# Designing a nanobody against 6-carboxy-5,6,7,8-tetrahydropterin synthase

The target is a bacterial 6-carboxy-5,6,7,8-tetrahydropterin synthase.

Target sequence: MEEIELSKTFGFEAAHFLPNVPEGHKCKRMHGHSFRFAVYLKGEIDPHTGWIMDFGELKSIVKPILDEHLDHYVLNDVPGLENPTSENIAVWLWNQLKPKLPLLDKITLYETCTSSCVYRGPKK

Starting nanobody, numbered sequentially rather than by an antibody scheme: QLQLVESGGGLVQAGGSLRLSCTASGSTIAMGWFRQGPGKEREFVAVITVRAGGTPYVDSVKGRFTISRDNAKNTLYLQMNSLKSEDTAVYYCAAISRSDLPEWYWGKGTRVTVSS

Predicted complex (target, then binder):
């Protein structure tokens, strides 16, 4: 039985500020940011289709969540993202996506091209 | 193009009050006030977010300035109380358009002069 990890990268643009960082920190002030993240699914290959999930279907699940809640908004206005650190954004995305993507294995949120945080869901 | 028109600046004695207004021509996700004193760089004063209404302030104005917004008039306000000479500046209305992230749009400014 073959187990495969599938991933797709998404992006959105939003404004945010980090209310709980020390005074003088640049992120305490409202600023715009381009966010990128990857959604990872893990599962067995369907013997009929030959895939875990259609990438178009994955996009059709993720994109509306971004468009409705995150893309071109102030993240601090989103319930649950009043302190929108990369870590909290990753947890929020998981909570939105896991019910619609049972095979969701992890989310990676990119701070920069060289730094990221990874969330694998709540501990068991 | 989002357009911003400020009003309400003027001359006031230390300890006095002023209220600034700014009307926006279009849809925004945040609005705020910045200021530039003589020979200084433009500095953040306060922001209000449109959906949840969060209001971060720079420390030097906390407790003295109140930012607010009238959604029906699409108008931003800054109530400035207990004014000090160091509050003398040109005050700029600023906004983030929903369509042009991550760019701030700027008004032309309104001058506030606080005399002792």
């Amino acid at each position: 039985m073959e187990e495969i990890e599938l991933s797709k990268t998404f992006g959105f643009e939003a404004a945010h500020f980090l209310p709980n960082v020390p005074e003088g920190h640049k992120c305490k002030r409202m600023h715009g940011h381009s966010f990128r993240f990857a959604v990872y699914l893990k599962g067995e290959i369907d013997p009929h289709t030959g895939w875990i999930m259609d990438f178009g279907e994955l996009k059709s699940i993720v994109k509306p969540i971004l468009d409705e809640h995150l893309d071109h908004y102030v993240l601090n206005d989103v319930p649950g993202l009043e302190n929108p650190t990369s870590e909290n954004i990753a947890v929020w995305l998981w909570n939105q996506l896991k019910p619609k993507l049972p095979l969701l294995d992890k989310i990676t949120l990119y701070e920069t091209c060289t730094s990221s945080c990874v969330y694998r869901g709540p501990k068991k | 193009q989002l357009q911003l028109v400020e009003s309400g600046g003027g001359l006031v004695q230390a300890g006095g009050s002023l209220r600034l207004s700014c009307t926006a021509s279009g849809s925004t996700i945040a609005m705020g006030w910045f200021r530039q004193g003589p020979g200084k760089e433009r500095e953040f004063v306060a922001v209000i977010t449109v959906r949840a209404g969060g209001t971060p302030y720079v420390d030097s104005v906390k407790g003295r300035f109140t930012i607010s917004r009238d959604n029906a008039k699409n108008t931003l306000y800054l109530q400035m109380n207990s004014l000090k000479s160091e509050d003398t500046a040109v005050y700029y209305c600023a906004a983030i358009s929903r369509s042009d992230l991550p760019e701030w749009y700027w008004g032309k400014g309104t001058r506030v002069t606080v005399s002792s």

All structures and effects on binding described here are computed predictions about the interface, not measurements.

## CDR1 and CDR3

What happens when Ile29Tyr puts an aromatic ring in CDR1, the binder's first binding loop?

Prediction: Computed binding goes down. Tyrosine is larger and more polar than isoleucine, but neither the starting nanobody nor this design can be placed reliably on the target, so there are no trustworthy contacts to explain the difference. The start remains the running best.

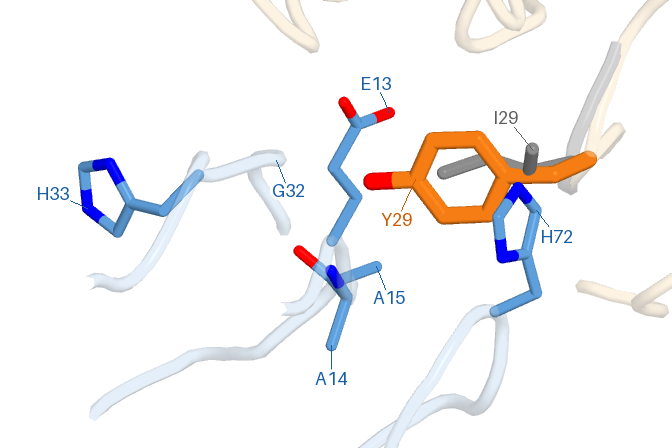
Ile29Tyr near target Glu13, His33 and His72, with the old binder laid onto the new pose and the old side chain in gray, the new one in orange and target residues in blue. Only one of the repeated predictions is pictured each time, with dashes for its possible hydrogen bonds; the description keeps to bonds found in a majority of the models.

What if Ile29Tyr comes together with Trp104Phe, in the binder's third loop, CDR3?

Prediction: This design is also a poorer predicted binder than the start. Its position on the target is again uncertain, so the structure cannot show what either ring contributes. Neither substitution is kept.

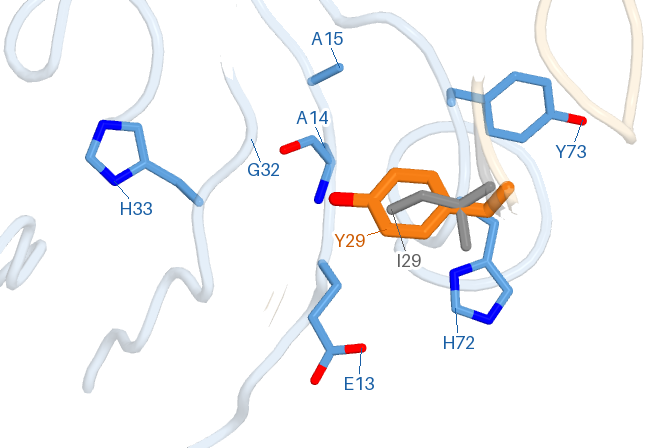
Ile29Tyr in the paired design, with the old binder laid onto the new pose near target Glu13, His33, His72 and Tyr73.

How does the starting nanobody respond to Pro102Leu, also in CDR3?

Prediction: Computed binding goes up. With proline there is no dependable docking arrangement, whereas the new Leu102 rests against target Gly32 and His33, both in a strand. Proline restricts the backbone, so leucine may help both by freeing the loop and by supplying a nonpolar side chain that reaches the target. This design becomes the running best.

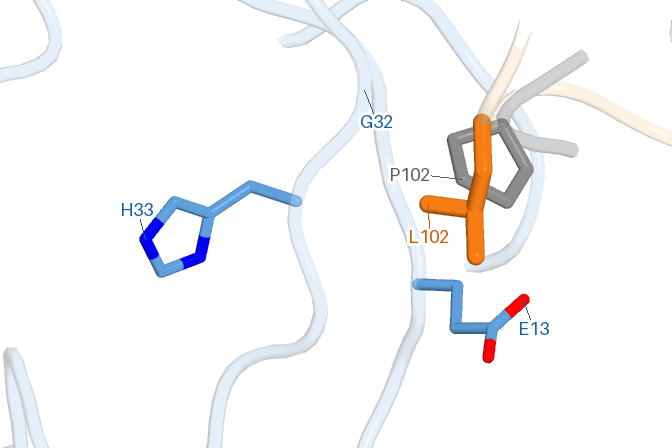
Pro102Leu beside target Glu13, Gly32 and His33.

With Leu102 in place, what does Leu101Tyr do next door?

Prediction: The calculation favors it. Binder Leu101 lies against target Glu13, Ala14 and His72, yet the tyrosine replacing it keeps no consistent contact with the target. The gains appear elsewhere: binder Arg98 hydrogen-bonds to the backbone of target Asp71, and the backbone of binder Ser99 bonds to target His72. Leu102 trades target Gly32 and His33 for Ala14, while binder Thr49 loses touch with target Val74.

The benefit therefore seems indirect, perhaps from the loop settling differently. Tyr101 joins Leu102 in the running best.

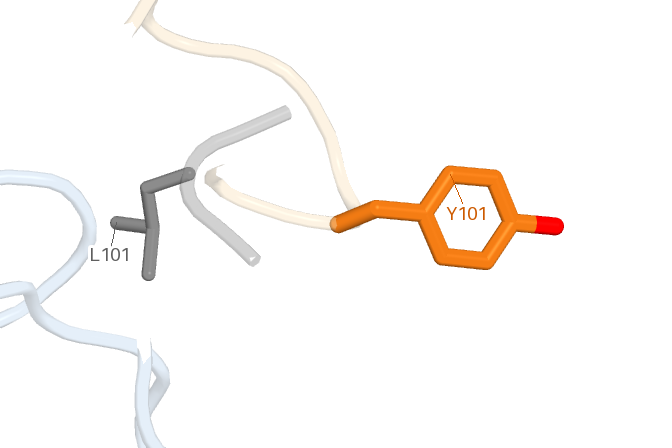
Leu101Tyr with the old binder laid onto the new pose and no target residue near enough to be drawn.

Back in CDR1, how does Ile29Met, an exchange of one nonpolar side chain for another, fare?

Prediction: Computed binding drops sharply. In the running best, binder Ile29 nestles against His72, Tyr73 and Val74 in a target loop, and with methionine the nanobody no longer has a well-defined placement. Methionine is longer, unbranched and more flexible, which suggests that this patch needs a particular shape as well as nonpolar character. Ile29 stays.

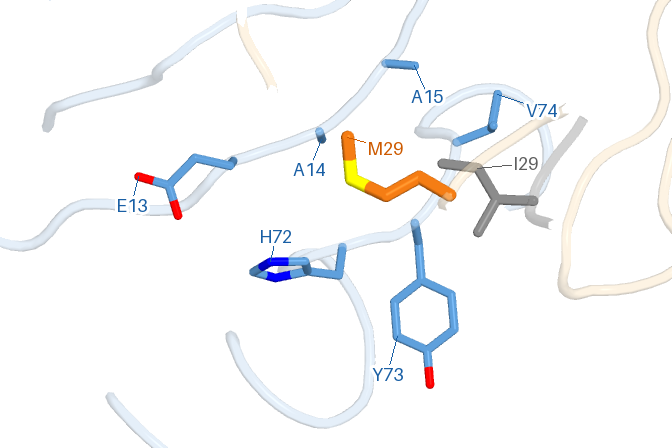
Ile29Met with target His72, Tyr73 and Val74 and the stretch from Glu13 to Ala15.

## CDR2 and the neighboring loops

What follows when Gly54Arg adds a long, positively charged side chain to the binder's second loop, CDR2?

Prediction: The result is a better predicted binder. Gly54 only grazes target Asp77, while Arg54 forms a salt bridge with target Glu82 and a hydrogen bond to the backbone of target Asn76. Arginine's reach and charge suit this acidic region, and the new bonds appear to outweigh a lost contact between binder Thr49 and target Asp77. Arg54 is carried forward with Tyr101 and Leu102.

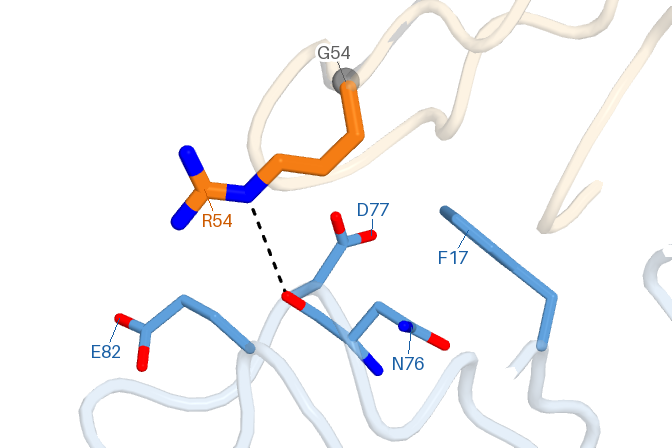
Gly54Arg among target Phe17, Asn76, Asp77 and Glu82.

What about another CDR2 arginine, Ala52Arg, combined with Ile29Ser in CDR1?

Prediction: The pair is strongly disfavored by the calculation. Beforehand, binder Ile29 touches target Tyr73 and Val74, and binder Ala52 sits against target Asp77, hydrogen-bonding to it through its own backbone. Afterward, the arrangement of the complex is uncertain. Serine may offer too little nonpolar surface, or arginine may crowd a close approach despite its complementary charge, but this design cannot separate the two. Both are dropped.

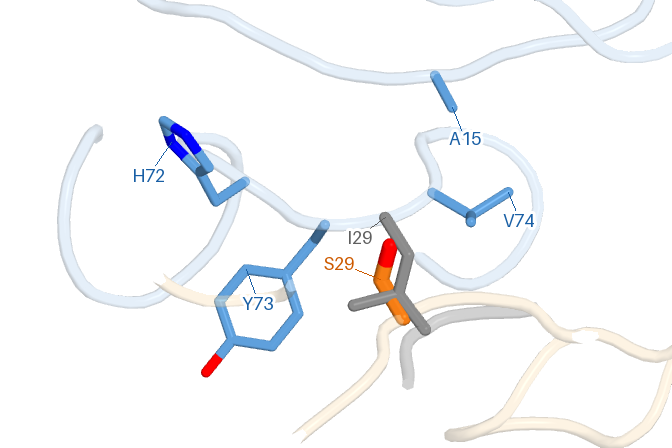
Ile29Ser near target Ala15, His72, Tyr73 and Val74.

How does Trp104Ser, which swaps a large CDR3 ring system for a small polar group, affect the running best?

Prediction: It gives a far poorer predicted binder. Binder Trp104 lies against target Met30 and donates a hydrogen bond to that residue's backbone, whereas the serine design cannot be docked with confidence. Serine is probably too short for either role, though this result alone does not say which role matters more. Trp104 is retained.

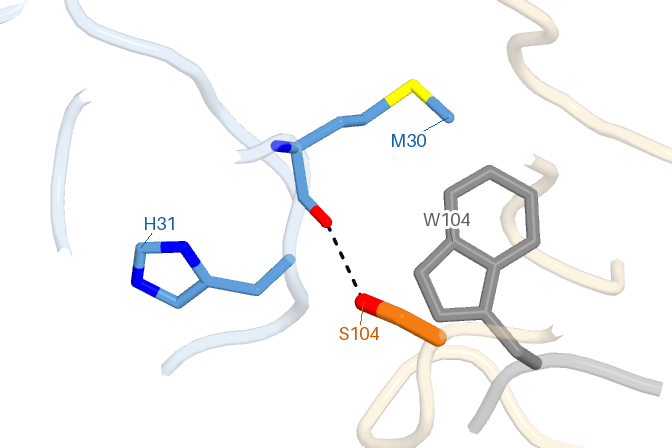
Trp104Ser next to target Met30 and His31.

And what does a serine do in CDR2, as Gly53Ser?

Prediction: Computed binding is essentially unchanged. Glycine and serine both merely brush target Asp77, although binder Thr49 regains its contact with that residue. A small side chain seems to fit here without adding anything useful, and the running best keeps Gly53.

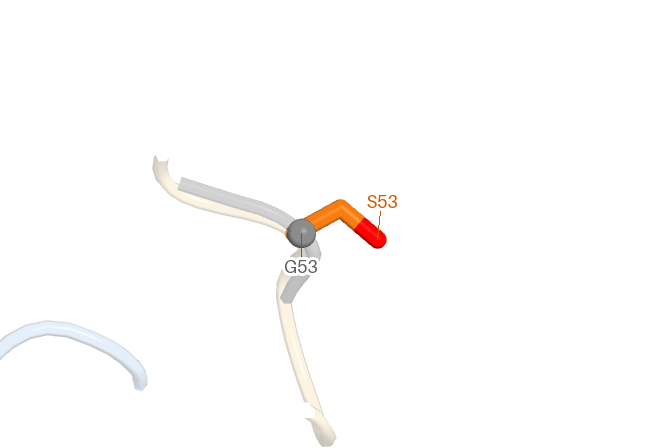
Gly53Ser, with no target residue close enough to be drawn.

## The surface around target Met30 and Phe17

What is the effect of Ile96Val, which removes a single carbon near the beginning of CDR3?

Prediction: Computed binding falls steeply. Binder Ile96 presses against target Met30, but the shorter valine hardly reaches it. A new contact between binder Arg54 and target Asn76 does not compensate. The likely lesson is that close nonpolar packing around Met30 matters enough for even a small gap to be costly. Valine is not adopted.

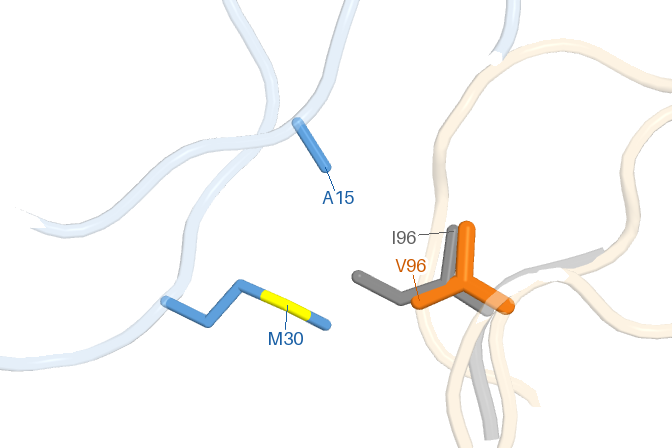
Ile96Val facing target Ala15 and Met30.

What if Ile29Val trims CDR1 while Val47Trp enlarges a framework residue just before CDR2?

Prediction: The calculation heavily disfavors this design. Binder position 29 keeps its contact with target Val74 but loses Tyr73. Binder Val47 touches target Met30, and tryptophan extends that contact to target Phe17 and Arg29. Touching more of the target does not guarantee a better fit: the bulky ring may be awkward here, the loss at Tyr73 may dominate, or both may hurt. The running best is unchanged.

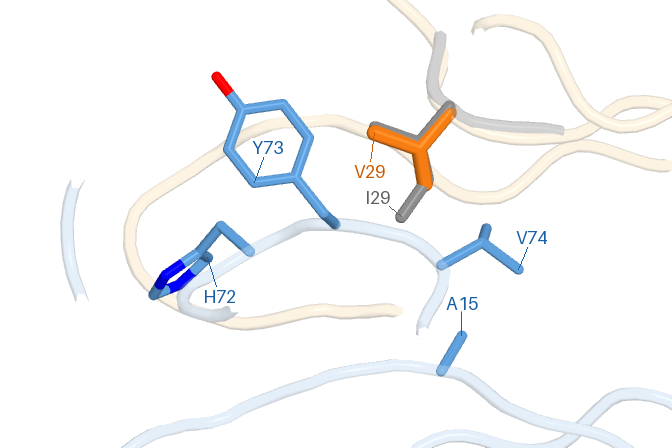
Ile29Val beside target Ala15, His72, Tyr73 and Val74.

How does Pro56Gly, just after the binder's CDR2, compare with the running best?

Prediction: It is a poorer predicted binder. The ring of Pro56 leans on target Phe17, which glycine scarcely touches. Proline often pairs well with aromatic rings and also stiffens the backbone, so glycine plausibly gives up both packing and rigidity. Pro56 stays.

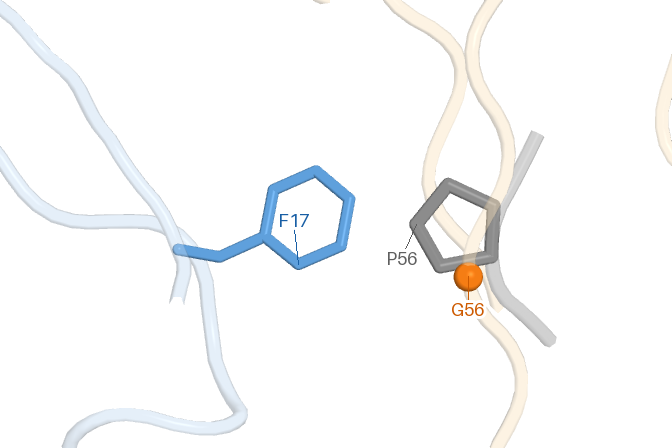
Pro56Gly opposite target Phe17.

What does Trp104Phe do when it is the only substitution made to the running best?

Prediction: Computed binding holds about level. Phenylalanine still lies against target Met30, but it lacks the ring NH through which tryptophan bonds to that residue's backbone. Read alongside Trp104Ser, this suggests that aromatic bulk matters more here than the hydrogen bond. With no clear gain, the running best keeps Trp104.

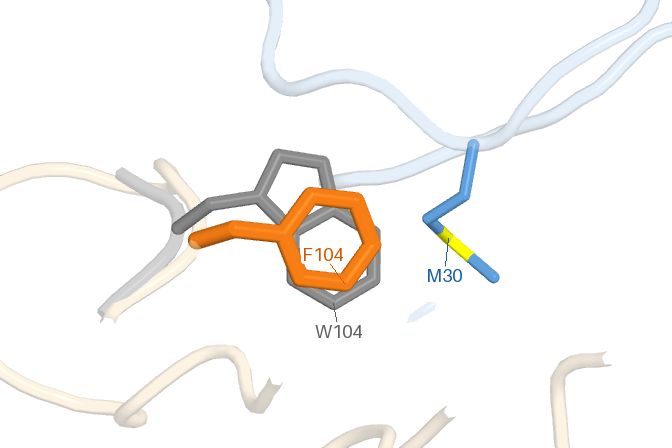
Trp104Phe alongside target Met30.

What happens when CDR3 takes Ile96Phe and Tyr101Pro together?

Prediction: The combination is favored by the calculation. Where binder Ile96 meets only target Met30, Phe96 also reaches Ala15, His31 and Gly32. Binder Pro101 settles against target Glu13 and His72, replacing a tyrosine with no lasting contact. Elsewhere, binder Ile29, Thr49 and Arg54 gain packing against target His72, Asp77 and Asn76, respectively, while Leu102 loses target Ala14 and His72.

A ring filling more space at position 96 would fit the poor result with valine, and proline may steady the loop, but neither can be credited alone. Both enter the running best.

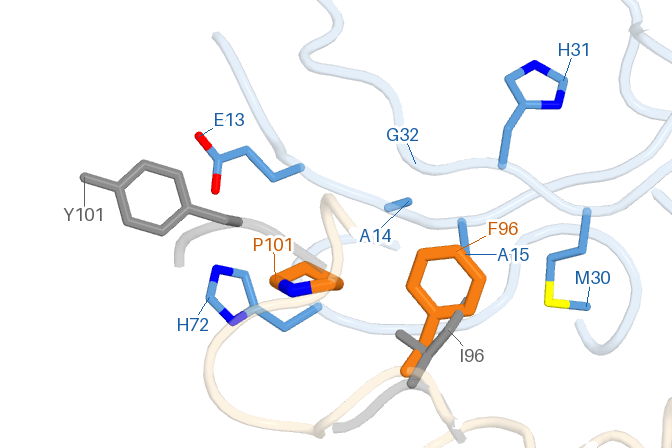
Ile96Phe and Tyr101Pro with target Glu13 to Ala15, Met30 to Gly32, and His72.

## The target stretch from Asp71 to Asp77

How does Gly53Arg, directly beside Arg54 in the binder's CDR2, turn out?

Prediction: Computed binding goes down by a wide margin. Gly53 makes only glancing contact with target Asp77, and arginine leaves the nanobody without a reliable placement, despite the nearby negative charge. Since serine is tolerated here, the trouble may be arginine's bulk or its charge so close to binder Arg51 and Arg54. Gly53 is kept.

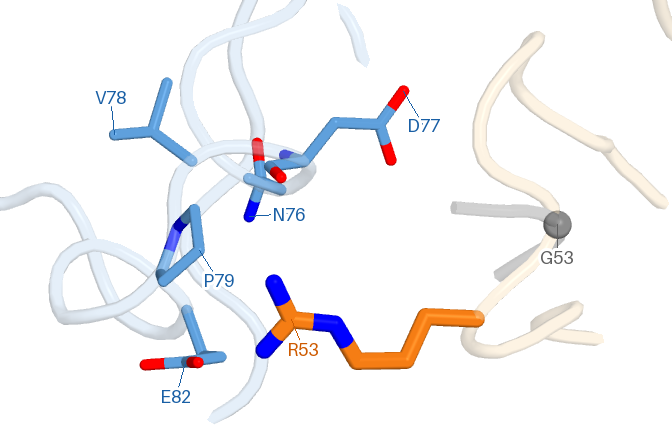
Gly53Arg, with the variant laid onto the earlier design's pose near target Asn76, Asp77, Val78, Pro79 and Glu82.

What comes of Arg98Trp, which replaces a charged CDR3 side chain with an aromatic one?

Prediction: This is a much poorer predicted binder. Binder Arg98 hydrogen-bonds to the backbone of target Asp71 and His72 and to the side chain of Tyr73. It also bonds to His72 through its own backbone and lies against both His72 and Tyr73. Tryptophan retains only a faint touch on His72, probably because its rigid ring cannot reproduce arginine's spread of hydrogen-bond donors.

Binder Ile29 also loses target His72, and Pro101 loses target Glu13 and His72. New contacts from binder Asp59 to target Glu23 and from Leu102 to target Ala14 do not make up the difference, so Arg98 remains.

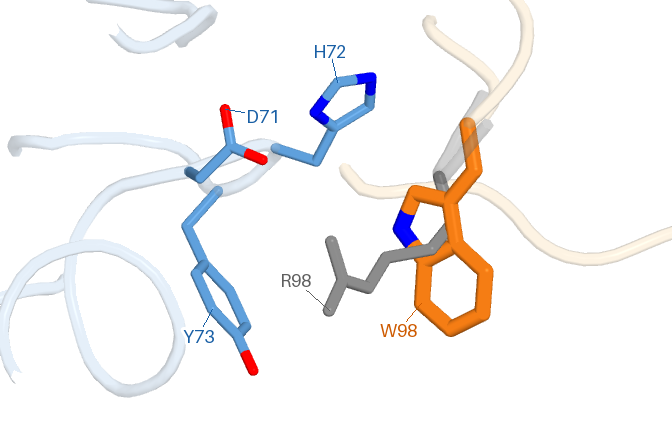
Arg98Trp beside target Asp71, His72 and Tyr73.

## The interface as a whole

The best design overall carries Gly54Arg, Ile96Phe, Leu101Pro and Pro102Leu relative to the start. It is a far better predicted binder, with a confidently modelled interface.

Final sequence: QLQLVESGGGLVQAGGSLRLSCTASGSTIAMGWFRQGPGKEREFVAVITVRAGRTPYVDSVKGRFTISRDNAKNTLYLQMNSLKSEDTAVYYCAAFSRSDPLEWYWGKGTRVTVSS

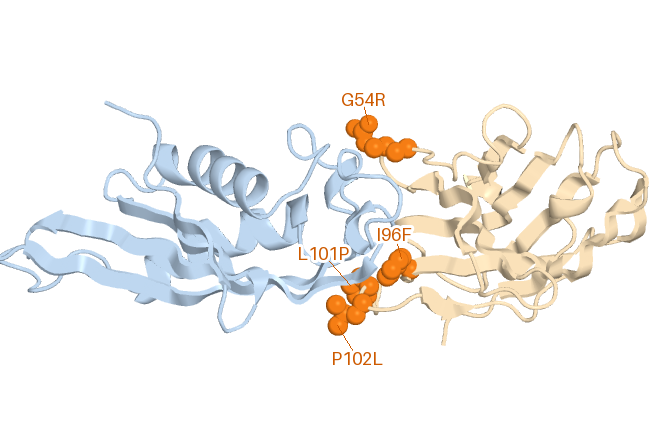
The whole final complex, with the target in pale blue, the binder in pale orange and the side chains that differ from the start as orange spheres.

Around target Met30, the predictions favor close nonpolar packing, supplied by binder Ala30, Val47, Phe96 and Trp104. Position 96 does best with a large hydrophobic side chain, and position 104 accepts either tryptophan or phenylalanine. Binder Pro56 covers target Phe17, Leu102 meets target Glu13, Gly32 and His33, and Pro101 touches target Glu13 and His72. The support for Phe96 and Pro101 comes from the pair together.

Along the target loop from Asp71 to Val74, the predictions favor branched, nonpolar isoleucine at binder position 29 and hydrogen-bonding arginine at 98. Near target Asn76 and Glu82, they favor arginine at 54, with a small residue at 53, while binder Thr49 and the backbone of Arg51 and Ala52 hydrogen-bond to target Asp77.

The calculations argue against shrinking binder positions 56, 96 or 104, replacing Ile29 or Arg98, or restoring proline at 102. They also caution against adding arginine merely because an acidic residue is nearby: in these designs, added positive charge is favored only where the side chain reaches a specific partner.